Varying an antibody Fv against a DUF2442 domain protein

An isoleucine projects from a strand of the target, a DUF2442 domain-containing protein from Pseudomonadota, and both chains of the starting antibody Fv gather around it. Everything said here about binding, structures and outcomes alike, comes from computation rather than measurement.

Target sequence: MRDVIPLPGYRLAVRFHDGTAGTVDMAAMITAPTAGVFARLRDPAEFARVHVLYGVVTWPGEIDLAPDAMHDALAATGEWVLAA

Starting design: VH: EVQLVESGGGLVQPGGSLKLSCAASGFTFSDDWMNWVRQAPGKGLEWVARINNKNSSYDTYYADSVKDRFTISRDDSKNTAYLQMNNLKTEDTAVYYCARDNVYEGLPLDYWGQGTLVTVSS VL: QTVVTQEPSLTVSPGGTVTLTCGSSTGADDFIVGVNWVQQKPGQAPRGLIGSTDVRISGTPARFSGSLLGGKAALTLSGVQPEDEAEYYCLLWSFSSRVFGGGTKLTVL

Predicted structure:
Amino acid sequence: MRDVIPLPGYRLAVRFHDGTAGTVDMAAMITAPTAGVFARLRDPAEFARVHVLYGVVTWPGEIDLAPDAMHDALAATGEWVLAA
Amino acid sequence: EVQLVESGGGLVQPGGSLKLSCAASGFTFSDDWMNWVRQAPGKGLEWVARINNKNSSYDTYYADSVKDRFTISRDDSKNTAYLQMNNLKTEDTAVYYCARDNVYEGLPLDYWGQGTLVTVSS
Amino acid sequence: QTVVTQEPSLTVSPGGTVTLTCGSSTGADDFIVGVNWVQQKPGQAPRGLIGSTDVRISGTPARFSGSLLGGKAALTLSGVQPEDEAEYYCLLWSFSSRVFGGGTKLTVL
């Protein structure tokens, strides 16, 4: 993982070192009752603190997204929509 | 209530240097990314540089036209962004604006300053 | 190397509808992060209108709308007012760089 930019609507723009890039849509997962630790990211200020740590999309508090699953989804369709 | 005020512009000879300042108020400066954009007389807008916030490691980005001559920086304790311009050329003559990226709303360049004029002339 | 192309000028009657376009020389992938629209009236500093392709910045009138159309970004003004006479720039935003288009001068006659 090389770059991450927070977008409106609980989305991310991401780019990997191999040039694979696209969008991650977290809206359904973050707003679901089953969001668990991700529920904190409903706060736009917390969501905007996304960054890359050791090649992983990460938020403060050890919240992160799986880079292999993200890469596979983006390589296939250019989009990763996280289900609730 | 968001205000951005540029300063430090003026007349300089080719090969000279200037440092511009952008004083911010009315928002949490340390959370946002900051940009410099310039406009040569009678011309369009040209993006110059961006500096990210602390959460994004203060990463910096530059237009190819200014790379290695200009340096963007910030001091979050003073709510101020800076543009150090070295080895100035006549084509650097422009009004220089600072503008913020509203990171919380995902809205780049939502507020702009009034600009400061830089004239590079022999 | 990316060139962002806008119509140099457009004319519209008051109350009319006009669409400004913004194309990229390197294709639709350049829109992945989004497109911004900026208004500059004569003698004034620029002002943000639309961010992230279609999101109105605070204070932007509802007659302005942004979209993606046919591989280009578009700014549509519906019910144009005389005060909308201005130059309109699109900004193409990538991860590491930002490129303005050349601007469209909108004349309201």
């Amino acid at each position: 993982m090389r770059d991450v930019i927070p977008l409106p609507g609980y989305r991310l723009a991401v780019r990997f070192h191999d040039g694979t890039a696209g969008t991650v849509d977290m809206a359904a997962m973050i707003t679901a009752p089953t969001a668990g630790v991700f529920a904190r990211l409903r706060d736009p200020a917390e969501f905007a603190r996304v960054h890359v740590l050791y090649g992983v999309v990460t938020w403060p508090g050890e919240i992160d997204l799986a880079p292999d699953a993200m890469h596979d989804a983006l390589a296939a369709t250019g989009e990763w929509v996280l289900a609730a | 209530e968001v205000q951005l005020v540029e300063s430090g512009g003026g007349l300089v000879q080719p090969g000279g240097s200037l440092k511009l300042s952008c004083a911010a108020s009315g928002f949490t400066f340390s959370d946002d990314w900051m940009n410099w954009v310039r406009q040569a007389p009678g011309k369009g807008l040209e993006w110059v540089a961006r500096i990210n916030n602390k959460n994004s490691s203060y990463d910096t980005y530059y237009a190819d036209s200014v790379k290695d001559r200009f340096t963007i920086s910030r001091d979050d304790s003073k709510n101020t962004a800076y543009l150090q311009m070295n080895n100035l050329k006549t084509e650097d003559t422009a009004v220089y604006y600072c503008a913020r990226d509203n990171v919380y709303e995902g809205l780049p360049l939502d507020y702009w300053g009034q600009g400061t004029l830089v004239t590079v002339s022999s | 190397q990316t060139v962002v192309t806008q119509e140099p000028s457009l004319t519209v009657s008051p109350g009319g509808t006009v669409t400004l376009t913004c194309g990229s020389s390197t294709g639709a992938d350049d829109f992945i992060v989004g497109v911004n629209w900026v208004q500059q009236k004569p003698g004034q500093a620029p002002r943000g209108l639309i961010g992230s392709t279609d999101v109105r910045i605070s204070g932007t009138p509802a007659r302005f709308s942004g979209s993606l159309l046919g591989g280009k970004a578009a700014l549509t003004l519906s019910g144009v007012q005389p005060e909308d006479e201005a130059e309109y720039y699109c900004l193409l935003w990538s991860f590491s760089s930002r490129v303005f288009g050349g601007g469209t001068k909108l004349t309201v006659l």

Residues are numbered sequentially along each chain, not by an antibody convention. The isoleucine is target Ile5, met by heavy Trp33 and light Val33, Trp93 and Phe95. The heavy chain also reaches a target helix bearing Ala45, Ala48 and Arg49. Each design makes one substitution in the incumbent, the best design so far, and is compared with it.

The first design carries heavy Asn55Tyr in CDR-H2, and predicted affinity is higher. Asparagine lies against target Arg49 and hydrogen-bonds to its backbone. Tyrosine also touches and hydrogen-bonds to Arg49 but extends to target Pro60, while heavy Val103 gains contact with target Ala48. The ring probably offers the arginine and proline a broader packing surface. This design becomes the incumbent.

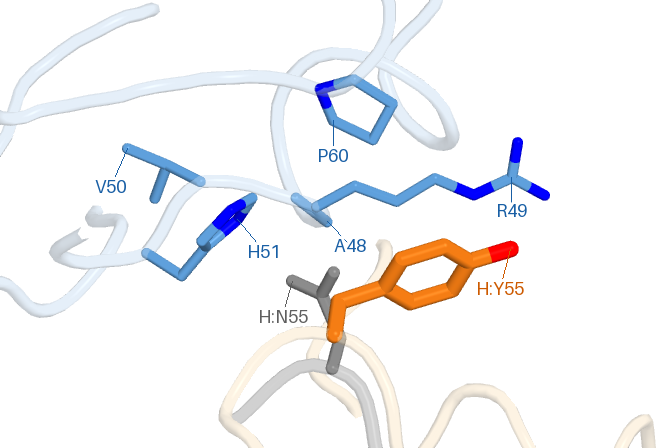
Heavy Asn55Tyr, with the old side chain gray, the new one orange, and target residues including Arg49 and Pro60 blue. In every panel, a dashed line is a polar contact in that particular model; only those that persist from model to model count as bonds in the text.

With heavy Tyr55Met, predicted binding is reduced. Methionine reaches target Arg49, His51 and Pro60 but makes no hydrogen bond, and light Val33 shifts from target Ile5 to Ala13. A flexible chain may replace a flat ring poorly, and tyrosine stays.

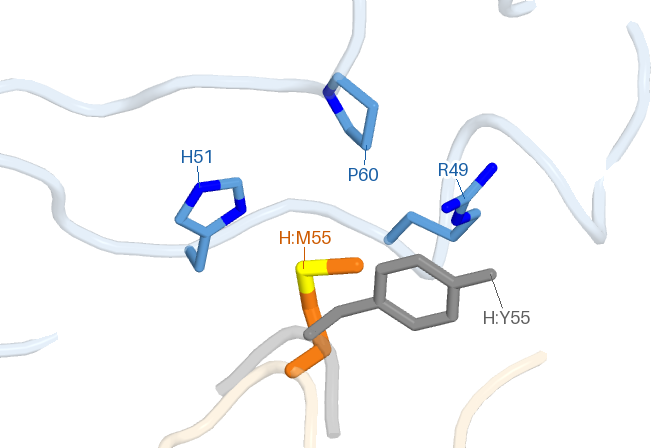
Heavy Tyr55Met beside target Arg49, His51 and Pro60.

Light Ser52Arg, in CDR-L2, is predicted to destabilize the complex severely. Serine rests against target Pro8, whereas the arginine design cannot be placed reliably on the target, leaving no new contacts to interpret. Its bulk or charge may be responsible. The incumbent stands.

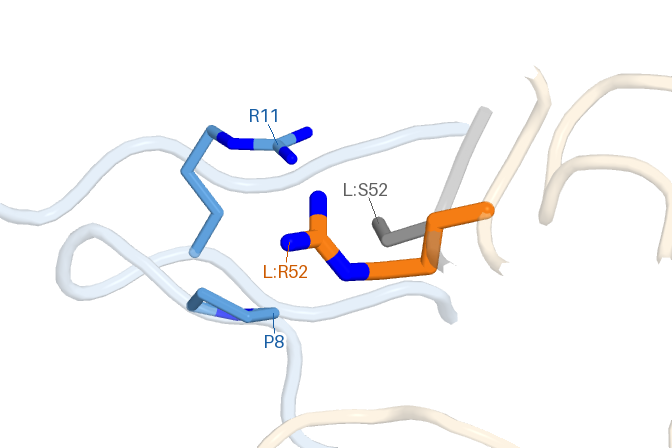
Light Ser52Arg with target Pro8 and Arg11.

In CDR-L3, light Ser96Tyr lowers predicted affinity. Serine only grazes target Arg15, while tyrosine lies against target Arg2 and Arg15 and hydrogen-bonds to Arg2. These added contacts do not explain the decline, a reminder that more contact need not be better. Serine is kept.

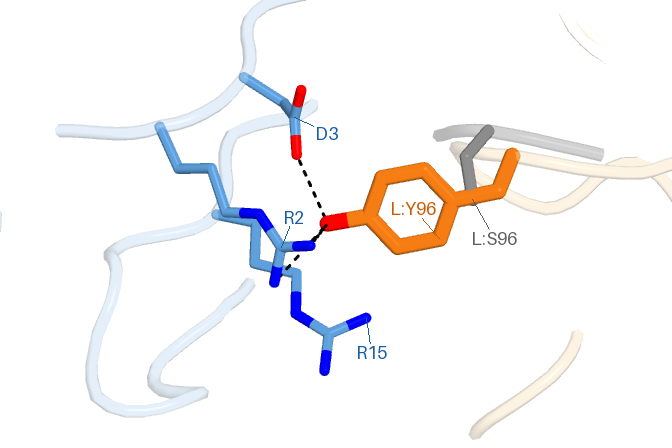
Light Ser96Tyr near target Arg2, Asp3 and Arg15.

Predicted binding is unchanged by heavy Tyr104Phe in CDR-H3. Either ring sits against target Pro44 and Ala45, which suggests that the hydroxyl contributes little. A tie does not displace the incumbent.

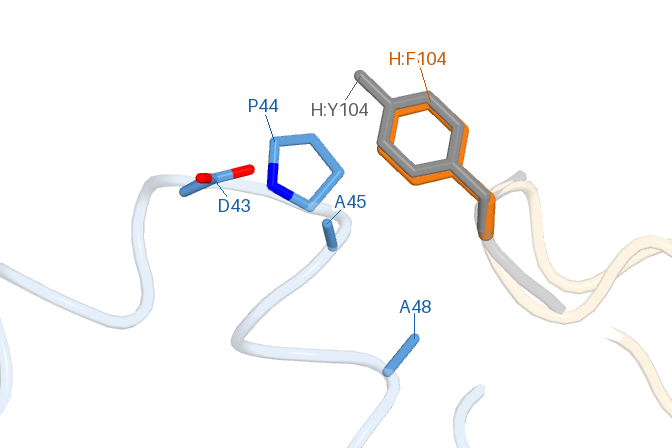
Heavy Tyr104Phe with target Pro44, Ala45 and Ala48.

Light Phe95Ile, in CDR-L3, is predicted to be highly damaging. Phenylalanine spreads across the target strands, touching Asp3, Ile5, Ala13, Val14 and Arg15; with isoleucine, no dependable arrangement of the complex emerges. Both are hydrophobic, so the ring's reach and shape probably matter. Phenylalanine remains.

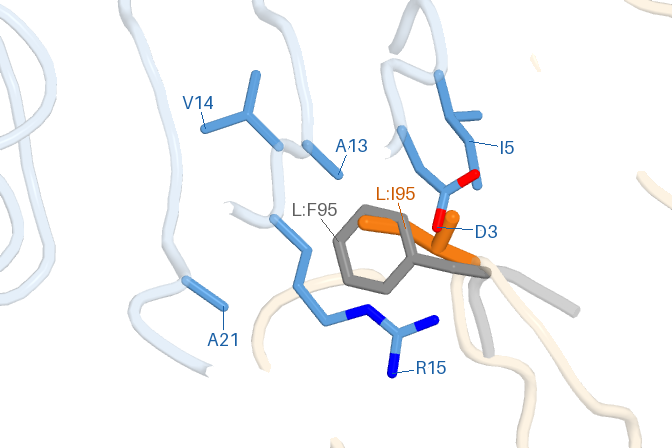
Light Phe95Ile among target Asp3, Ile5, Ala13, Val14 and Arg15.

Light Val55Met, in CDR-L2, is predicted to be tolerated, without benefit. Valine only brushes target Pro8 in the incumbent, and the longer methionine settles against it. That fuller contact apparently adds little, so valine stays.

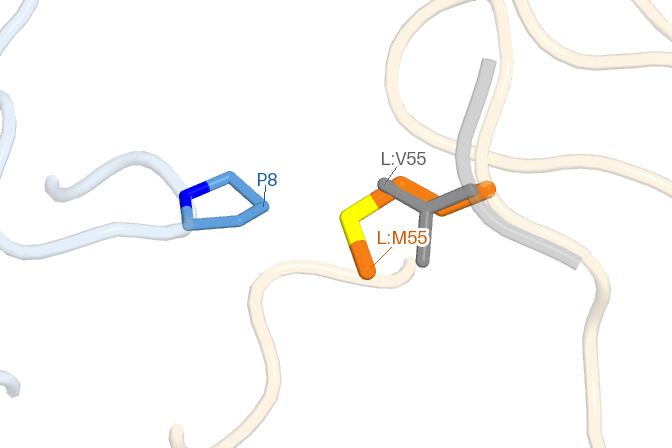
Light Val55Met next to target Pro8.

With heavy Tyr104Pro, predicted affinity is much higher. Tyrosine covers target Pro44 and Ala45, while proline touches just Ala45 in this model, so the contacts do not account for the gain. Proline restricts the backbone and may hold CDR-H3 in a shape that suits the helix; shedding a bulky ring could also help. This design becomes the incumbent, with heavy Tyr55 and Pro104.

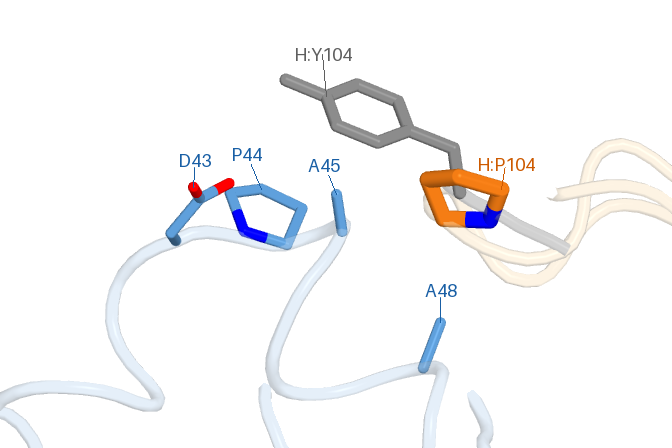
Heavy Tyr104Pro with target Pro44, Ala45 and Ala48.

Heavy Tyr55Phe leaves predicted binding essentially unchanged. Phenylalanine gives up the hydrogen bond to target Arg49 yet preserves the packing against Arg49 and Pro60. The bond therefore seems dispensable, and its loss is unlikely to explain the methionine result. Tyrosine is retained.

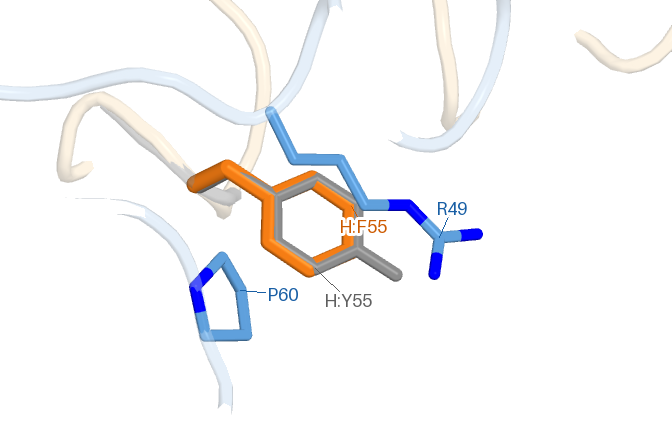
Heavy Tyr55Phe beside target Arg49 and Pro60.

For heavy Tyr55Trp, predicted affinity is about the same. Tryptophan likewise covers target Arg49 and Pro60 without the hydrogen bond, and heavy Pro104 picks up target Ala48. The incumbent stands, but the series suggests a rule: an aromatic face serves here better than asparagine or methionine, perhaps because rings pair well with both arginine and proline.

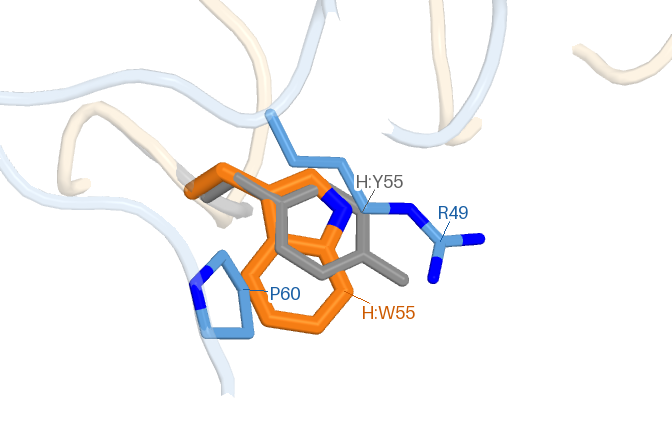
Heavy Tyr55Trp beside target Arg49 and Pro60.

Light Ser52Arg, now made alongside heavy Pro104, sharply reduces predicted binding. Like serine, arginine touches target Pro8, but it brings a positive charge close to target Arg11, and heavy Pro104 loses contact with target Ala45. Repulsion is a plausible cause of both results with this substitution, which is again set aside.

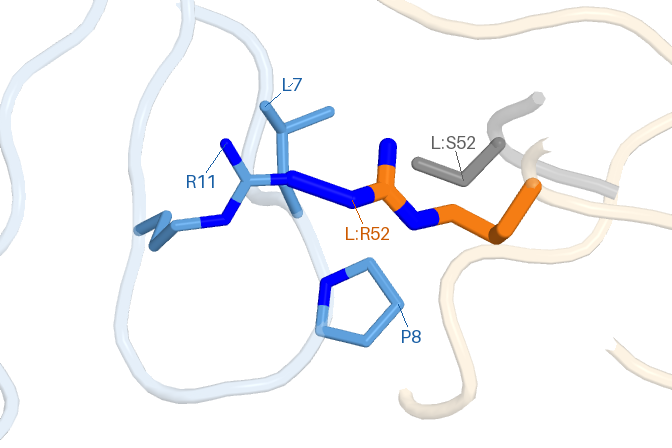
Light Ser52Arg with target Leu7, Pro8 and Arg11.

In CDR-L1, light Ile32Lys is predicted to destabilize the complex greatly. Isoleucine lies over target Ala21 and Gly22, whereas lysine only skims Ala21 and Thr23. These small strand residues probably offer a good seat for a hydrophobic side chain and little to compensate a charge. Isoleucine is kept.

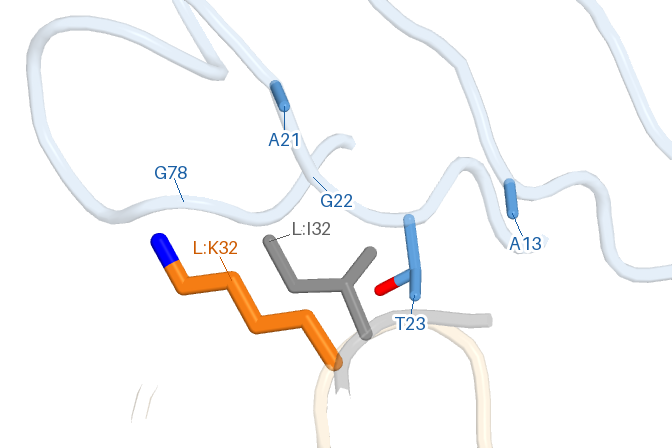
Light Ile32Lys near target Ala21, Gly22 and Thr23.

At the neighbouring position, light Val33Arg gives far lower predicted affinity. Valine contacts target Ile5 and Ala13, and arginine keeps only Ala13. The disturbance spreads: heavy Trp33 loses target Pro6, and light Ile32 loses target Ala21 and Gly22. A long, charged side chain seems to fit this nonpolar patch only by unseating other residues, so valine remains.

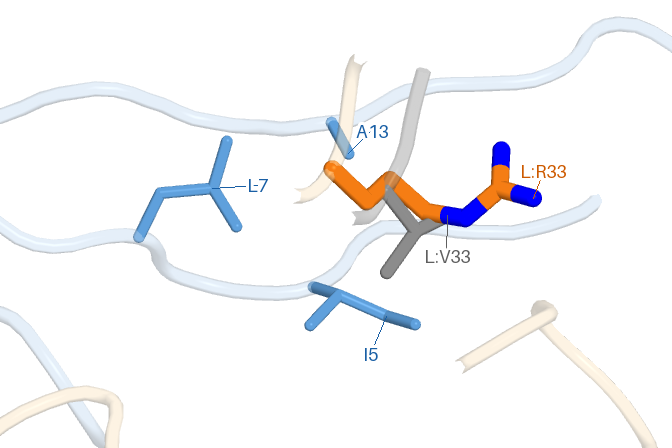
Light Val33Arg among target Ile5, Leu7 and Ala13.

Heavy Asp31Ser, in CDR-H1, is predicted to be damaging. Aspartate forms a salt bridge with target Arg49, while the shorter, neutral serine makes no consistent contact with the target. The lost charge pair is the likely cost, and aspartate stays.

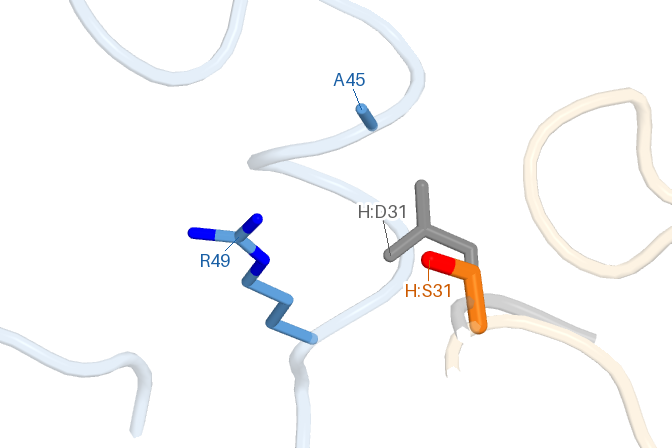
Heavy Asp31Ser with target Ala45 and Arg49.

With heavy Ser56Gln in CDR-H2, predicted binding is improved. Serine scarcely reaches target Val50 and His51, but glutamine hydrogen-bonds to the backbone of target Ala48 and Val50. Its extra length probably carries the amide to polar groups beyond serine's range. This design becomes the incumbent.

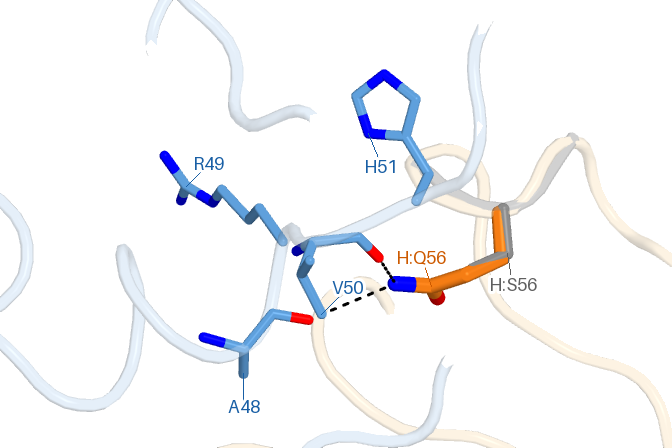
Heavy Ser56Gln beside target Ala48, Arg49, Val50 and His51.

Light Val55Thr is predicted to be tolerated, with no clear change. Valine rests on target Pro8 in this incumbent, and the similarly sized but more polar threonine makes only glancing contact. Together with the methionine result, this suggests that little depends on that contact. Valine is retained.

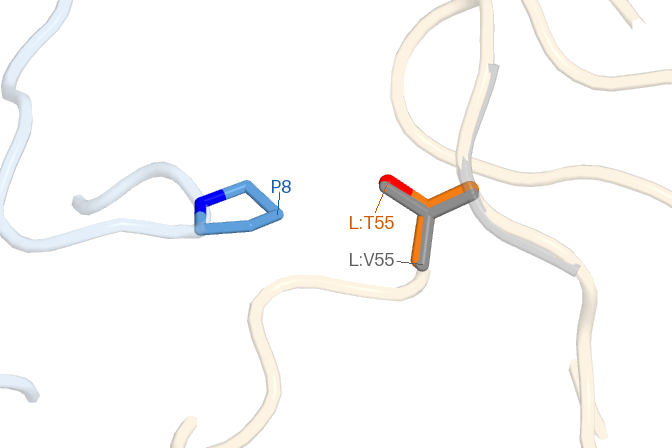
Light Val55Thr next to target Pro8.

The best design overall combines heavy Asn55Tyr, Ser56Gln and Tyr104Pro with the starting light chain. Its predicted binding is greatly improved over the start, and its interface is modelled with confidence.

Final design: VH: EVQLVESGGGLVQPGGSLKLSCAASGFTFSDDWMNWVRQAPGKGLEWVARINNKYQSYDTYYADSVKDRFTISRDDSKNTAYLQMNNLKTEDTAVYYCARDNVPEGLPLDYWGQGTLVTVSS VL: QTVVTQEPSLTVSPGGTVTLTCGSSTGADDFIVGVNWVQQKPGQAPRGLIGSTDVRISGTPARFSGSLLGGKAALTLSGVQPEDEAEYYCLLWSFSSRVFGGGTKLTVL

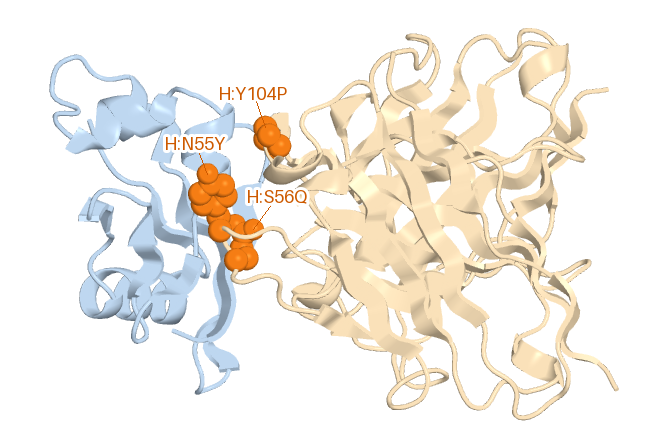
The whole final complex, with the target pale blue, the binder pale orange, and side chains that differ from the start as orange spheres.

On the target's strands, the predictions favor hydrophobic cover: an aromatic ring at light 95, valine at light 33 against target Ile5, and isoleucine at light 32 over target Ala21 and Gly22. Heavy Trp33 and light Trp93 also meet target Ile5, though neither is varied here. Around the helix, they favor an aromatic residue at heavy 55 against target Arg49 and Pro60, aspartate at heavy 31 to pair with that arginine, glutamine at heavy 56 to reach the target backbone, and proline at heavy 104 against target Pro44 and Ala45.

Light 55 accepts methionine or threonine, whereas serine fares better than the large replacements tried at light 52 and 96. Above all, the predictions argue against trading the light 95 ring for isoleucine, and against long, positively charged side chains at light 32, 33 or 52.